# Tuning a minibinder against EthD

The target was the ethyl tert-butyl ether degradation protein EthD from Sphingomonadaceae.

Target sequence: MPKYKLIALTTPQAGRDAEYHDWYNNNHLPELVNKFGMHGAQRYELVARLIGNDSNPYLAIYDIETDDPMALLGAIGKATAAGELTQSDAQDFGTCYTALFTEMGDRVVPAE

Starting binder, 93 residues: MSKAKKELRKGVLEVAEKLEKAIKKGEQDTSLAERLLKIGKKFTKDKDLSNKGMHLFALSAGLMAYLSAPDYDEKMKQVAREIKEMLKKIANN

This is the structural model for those sequences.
Amino acid sequence: MPKYKLIALTTPQAGRDAEYHDWYNNNHLPELVNKFGMHGAQRYELVARLIGNDSNPYLAIYDIETDDPMALLGAIGKATAAGELTQSDAQDFGTCYTALFTEMGDRVVPAE
Amino acid sequence: MSKAKKELRKGVLEVAEKLEKAIKKGEQDTSLAERLLKIGKKFTKDKDLSNKGMHLFALSAGLMAYLSAPDYDEKMKQVAREIKEMLKKIANN
């Protein structure tokens, strides 16, 4: 079954960091993983901006295995709009980036 | 109905109408998802319409997935029709 990474680069609204993290950690991440049969998810905090213009300090990576990735993405959007996922306005919707990636080639491991 | 709500309704119904026409022609027009995204982002900032803005934002991402699918078969067209109906409901409530 094909494997994907759904990534989201996001930012809290100014002054609402704690509310944003609470919703993300306790509602958003677990709801996506559990309602859509994902294989897991992890959040990360920005340590350094090296090259590029993105300003989002938080990254989420969702592990997905599916034969129909476009149906899965559409189902997430529909469920959100139907009120089936907890929403928060503590996220800045103007700056987010989200996209789905699939693996290419074999995993590279350290040489001997 | 407030000025903001009238603006949201007009913009969303216009996307829904163009989406319906594209479905009938068998066409995938990703610019419709991009237009919906802009509407969603704008209204997430509105005190009274933020919930609708967030729903439209989510639907735009889902719509982009269907309009970007390599096979725009009857299954994908049916999902696009469902999104169109959800747009109408959001616009008219």
């Amino acid at each position: 079954m094909p494997k994907y990474k759904l990534i989201a680069l996001t930012t809290p609204q100014a002054g609402r960091d704690a509310e944003y993290h609470d919703w993300y950690n306790n509602n958003h991440l677990p709801e996506l993983v559990n309602k859509f049969g994902m294989h897991g998810a992890q959040r990360y905090e920005l340590v350094a901006r090296l090259i590029g213009n993105d300003s989002n300090p938080y990254l989420a990576i969702y592990d997905i295995e599916t034969d129909d990735p476009m149906a899965l993405l559409g189902a997430i959007g529909k469920a959100t709009a139907a009120g089936e996922l907890t929403q928060s306005d503590a996220q800045d919707f103007g700056t987010c980036y989200t996209a789905l990636f699939t693996e290419m080639g074999d995993r590279v491991v350290p040489a001997e | 109905m407030s000025k903001a709500k009238k603006e949201l309704r007009k913009g969303v119904l216009e996307v829904a109408e163009k989406l319906e026409k594209a479905i009938k022609k068998g066409e995938q027009d990703t610019s419709l998802a991009e237009r919906l995204l802009k509407i969603g982002k704008k209204f997430t900032k509105d005190k009274d319409l933020s919930n609708k803005g967030m729903h439209l934002f989510a639907l735009s991402a889902g719509l982009m997935a269907y309009l970007s699918a390599p096979d725009y078969d009857e299954k994908m067209k049916q999902v696009a029709r469902e999104i169109k109906e959800m747009l109408k409901k959001i616009a008219n409530n």

The site comprised a target helix, running through M70, K78 and A82, and loops carrying D68, Q87, F93 and C96. Binder helix 3 lay across both regions, helix 2 met target F93 and G94, and helix 4 formed salt bridges with target D68 and K78.

All structures and binding outcomes here were predicted rather than measured. Each step edited the best binder so far, called the reference, and was judged against it.

## Step 1: H55D

H55D was predicted to strengthen binding greatly. On helix 3, histidine had hydrogen-bonded to the backbone of target A81. Aspartate still rested against A81 but bonded to target Q87 instead. A polar side chain without a bulky ring may fit this spot better. The variant became the reference.

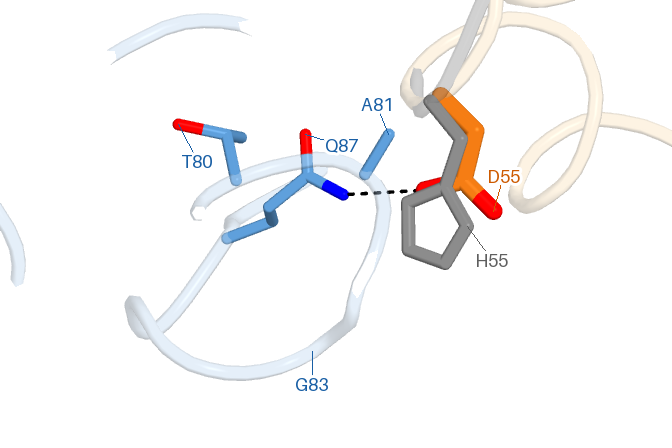
H55D near target T80, A81 and Q87, with the old side chain gray, the new one orange and target residues blue. These views use one predicted model apiece and draw its polar contacts as dashes; some don't hold up in repeat predictions, and the text doesn't count them.

## Step 2: K41I and N51Q

With K41I and N51Q, predicted binding improved. On helix 2, lysine had touched target G94, whereas isoleucine also reached target F93, a plausible partner for a hydrophobic side chain. On helix 3, glutamine grazed target Q87, where asparagine had made no lasting contact. Neither edit could be credited alone, and both were carried forward.

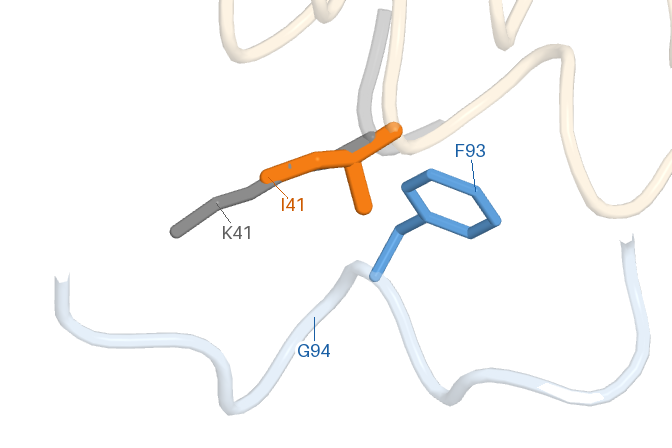
K41I beside target F93 and G94.

## Step 3: M86R

M86R was expected to hurt binding and was dropped. Methionine on helix 4 had lain against target K78 and A81, but arginine only brushed A81 and A82. Its positive charge was probably unwelcome beside the target lysine.

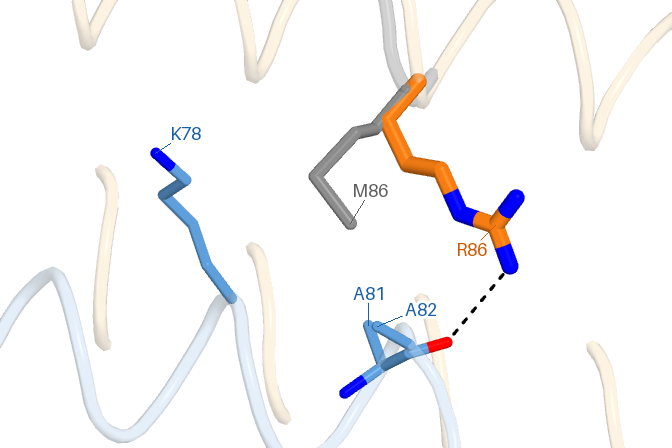
M86R with target K78, A81 and A82.

## Step 4: D55Y

The D55Y variant was predicted to bind worse. Tyrosine leaned on target T80 and A81 without the hydrogen bond to Q87. Binder V79 gained contact with target K78, while binder A58 lost target G77. As with histidine, a ring seemed a poor fit, and aspartate stayed.

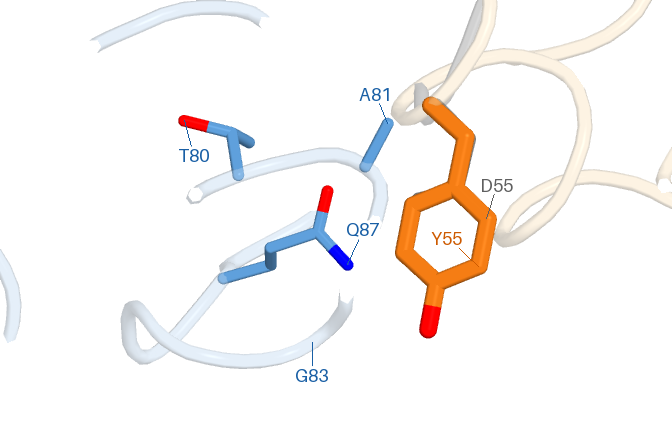
D55Y near target T80, A81 and Q87.

## Step 5: Q51T and A69M

Together, Q51T and A69M reduced predicted binding. Threonine gave up the faint contact with target Q87, and methionine, in a binder loop, met target M70 as alanine had. These small differences did not reveal which edit was responsible. Neither was kept.

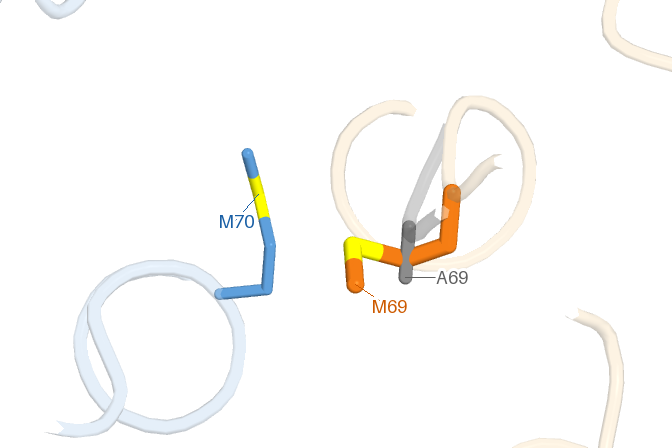
A69M beside target M70.

## Step 6: E82M

E82M was predicted to weaken binding sharply. Glutamate on helix 4 had formed a salt bridge with target K78. Methionine touched that lysine but could not pair with its charge, and binder L59 and I83 lost their contact with it. The lysine apparently needed a polar partner, and the reference kept E82.

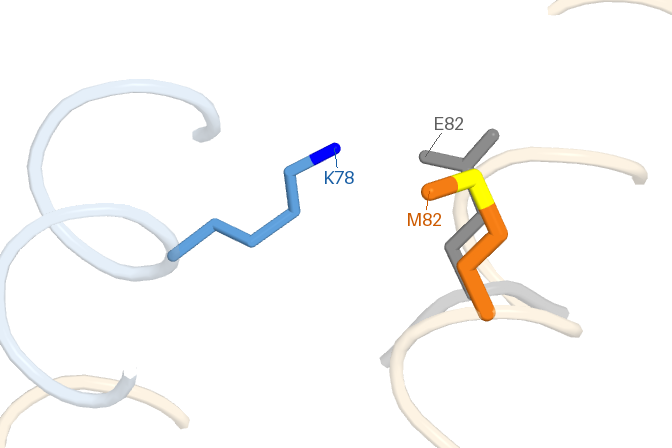
E82M next to target K78.

## Step 7: V79G

V79G was expected to help binding, and it entered the reference. Both valine and glycine at this helix 4 position only skimmed target K78. However, binder Y66 gained a hydrogen bond to that lysine, while binder A58 lost contact with target G77. Glycine usually destabilizes a helix, but here removing the side chain may have given tyrosine and lysine room to meet.

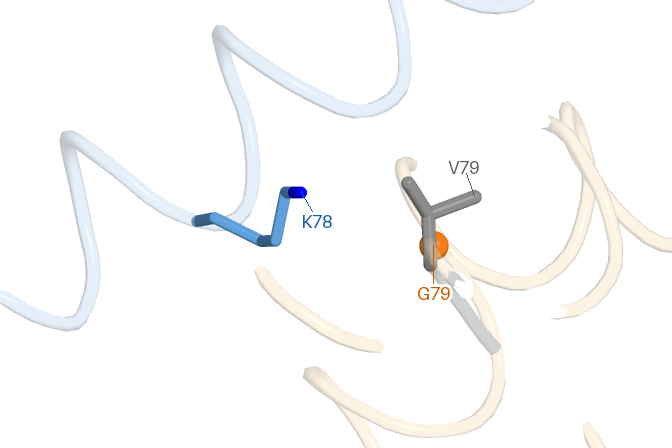
V79G near target K78.

## Step 8: F57Y

F57Y left predicted binding essentially unchanged. Either ring on helix 3 sat against target F93 and C96, so the hydroxyl seemed to add little. New contacts from binder M54 to target S88 and binder M76 to target M70 brought no clear benefit. Phenylalanine remained.

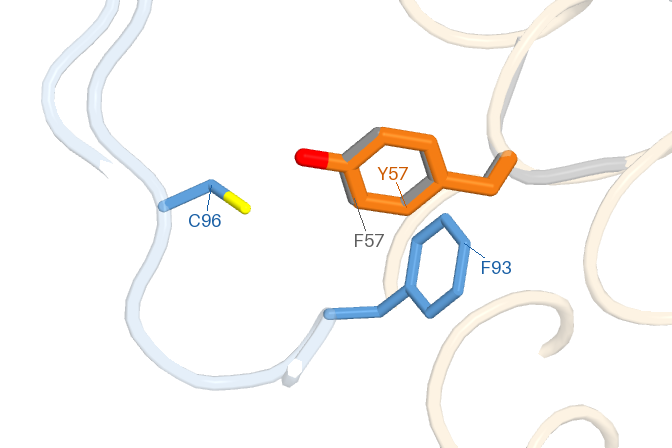
F57Y with target F93 and C96.

## Step 9: M86Q

The M86Q variant was predicted to bind about as well as the reference and was not adopted. Methionine had covered target K78, A81 and A82. Glutamine touched only K78 but hydrogen-bonded to its backbone, and binder M54 gained target S88. The new bond may have offset the lost packing, without the charge that arginine had brought.

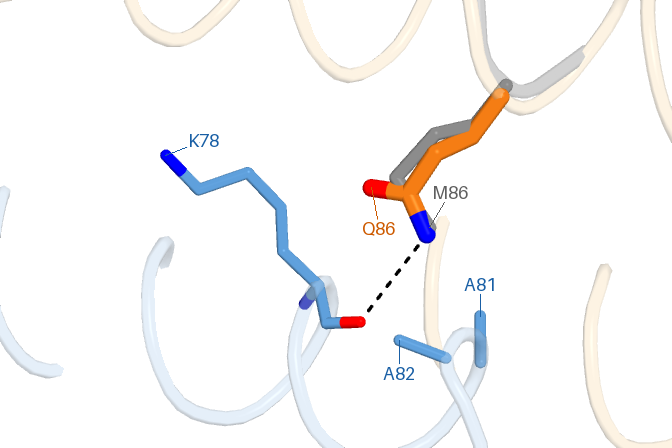
M86Q beside target K78, A81 and A82.

## Step 10: A58V and G62L

Predicted binding was greatly reduced by A58V with G62L, and both were discarded. On helix 3, valine retained alanine's contact with target T80, while leucine pressed against target L73 and G74, which glycine had scarcely reached. Binder Y66 and M76 gained target M70, but binder D55 and L59 lost target A81, and L59 also lost target K78. Added bulk may have wedged the helices apart, although neither edit was tested alone.

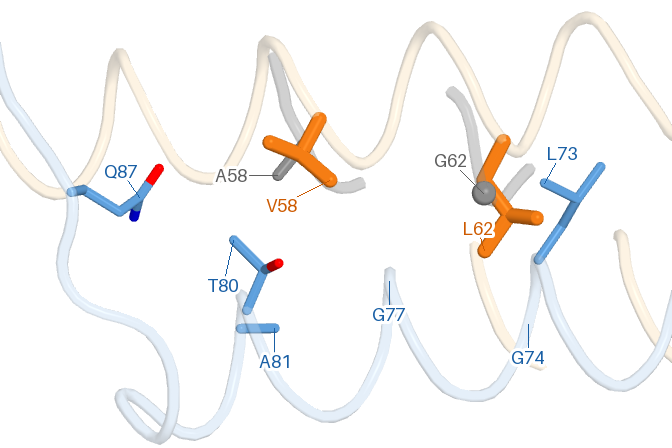
A58V and G62L facing target L73, G74, G77, T80 and A81.

## Step 11: E82S and I83Y

The pair E82S and I83Y was expected to make little difference. On helix 4, serine replaced the salt bridge to target K78 with a hydrogen bond. Tyrosine kept isoleucine's contact with that lysine and bonded to the target backbone at G74 and K78. Among other shifts, binder Y66 let go of the lysine. The new polar contacts perhaps compensated for those lost, and the reference stood.

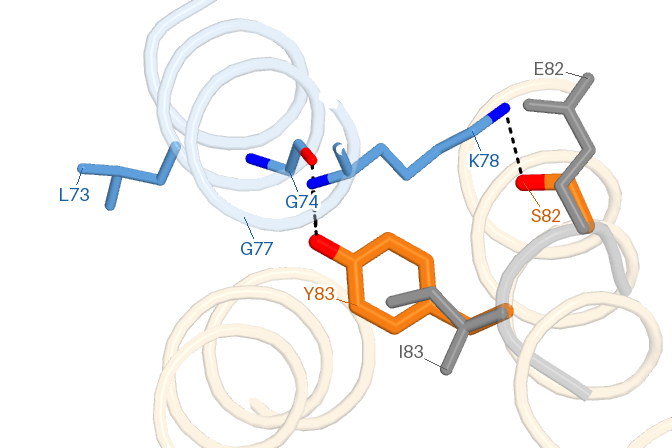
E82S and I83Y near target G74, G77 and K78.

## Step 12: K5E

After K5E, predicted binding was about the same. Neither residue at this helix 1 position made a persistent contact with the target, which probably explained why reversing the charge mattered so little. The edit was not retained.

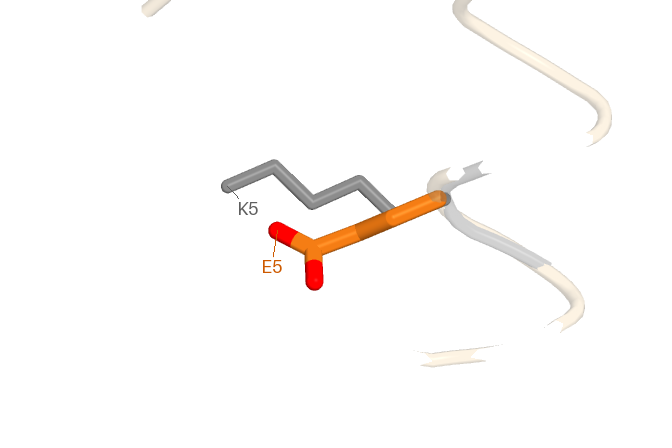
K5E, with no target residue close enough to be drawn.

## Step 13: A65W and I83Q

The variant carrying A65W and I83Q was predicted to bind far worse. On helix 3, tryptophan kept alanine's contacts with target M70 and L73 and extended to L100. Glutamine only grazed target G74 and K78, loosening the hold isoleucine had had on the lysine. Binder I41 lost target F93, and target K78 lost its contact with binder L59 and its hydrogen bond to binder Y66. Crowding by tryptophan, poorer packing by glutamine or both could have been responsible. Both edits were dropped.

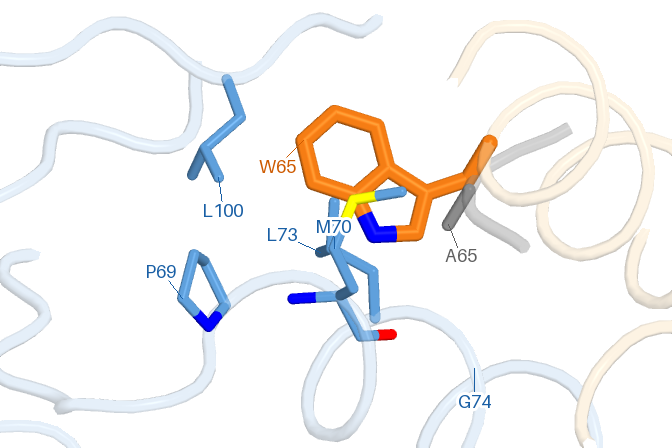
A65W among target M70, L73 and L100.

## Step 14: D55Q

D55Q had no appreciable effect on predicted binding. Glutamine stayed against target A81 and bonded to its backbone, while binder Q51 took over hydrogen bonding to target Q87. A negative charge therefore appeared dispensable at position 55. The reference kept aspartate.

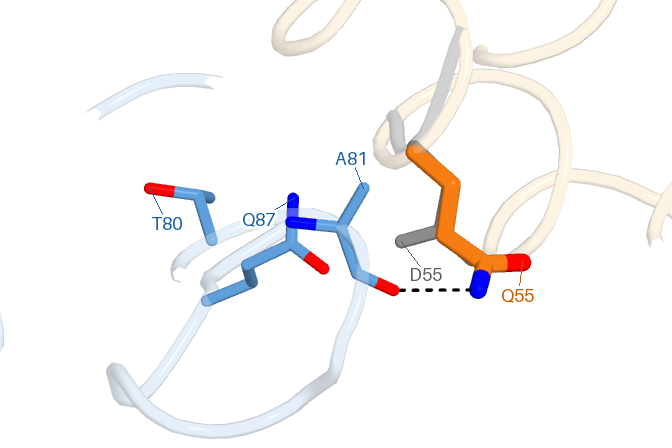
D55Q with target T80, A81 and Q87.

## Step 15: D55E

D55E was expected neither to help nor to hurt noticeably, and it was set aside. Glutamate touched target A81 without bonding to Q87, while binder A58 and M76 gained target G77 and M70, respectively. Across the position 55 variants, a polar, nonaromatic side chain seemed more important than any particular hydrogen bond.

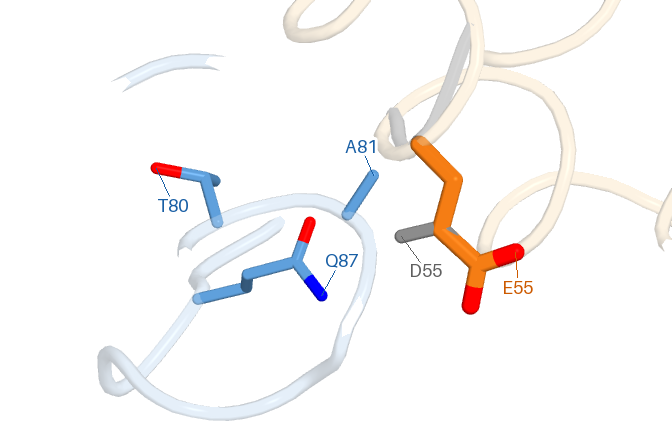
D55E near target T80, A81 and Q87.

## Step 16: A58Q and A65S

Combining A58Q and A65S left predicted binding roughly level, and neither was carried forward. Glutamine met target T80 as alanine had. Serine stayed against target L73 and exchanged packing with M70 for a hydrogen bond to its backbone. This tolerance of a longer residue at 58 suggested that the loss in step 10 came from leucine at 62 or from valine's branched shape.

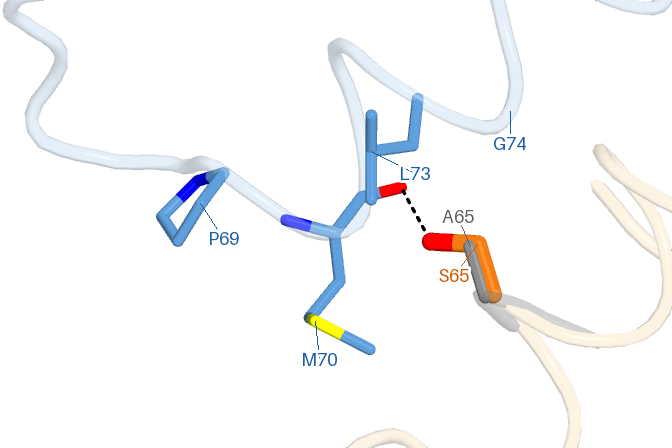
A65S beside target P69, M70, L73 and G74.

## The final design

The best design was the reference from step 7, carrying K41I, N51Q, H55D and V79G. It was predicted to bind far better than the start, and its interface was modelled with confidence.

Final sequence: MSKAKKELRKGVLEVAEKLEKAIKKGEQDTSLAERLLKIGIKFTKDKDLSQKGMDLFALSAGLMAYLSAPDYDEKMKQGAREIKEMLKKIANN

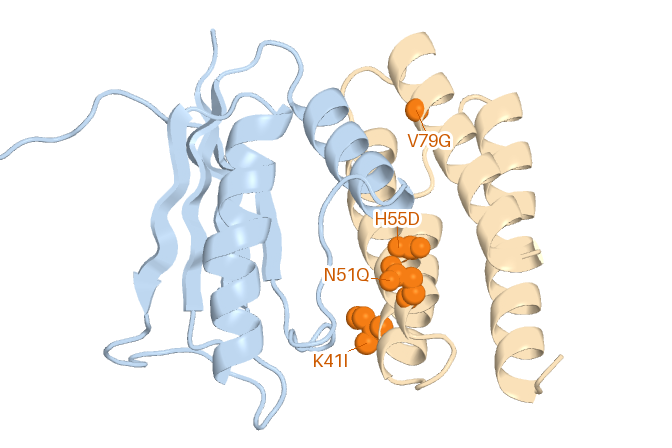
The final complex, with the target pale blue, the binder pale orange and side chains that differ from the start as orange spheres.

## What the target wanted

The predictions favored surrounding target K78 with both polar and nonpolar partners. Binder E82 supplied a salt bridge and Y66 a hydrogen bond, which appeared with glycine at 79, while L59, I83 and M86 lay against the lysine. Methionine at 82 and arginine at 86 were disfavored, whereas glutamine at 86 was tolerated, as was serine at 82 paired with tyrosine at 83.

Around target F93, the models favored a largely hydrophobic patch of binder I41, T44, M54 and F57. Near target A81 and Q87, binder position 55 did best with aspartate, glutamate or glutamine, and worse with histidine or tyrosine.

Facing target M70, L73 and G74, small residues at binder positions 62 and 65 appeared safest, although that evidence came from paired edits. Variants with bulky residues there gained local contacts, lost others across the interface and were predicted to bind much worse.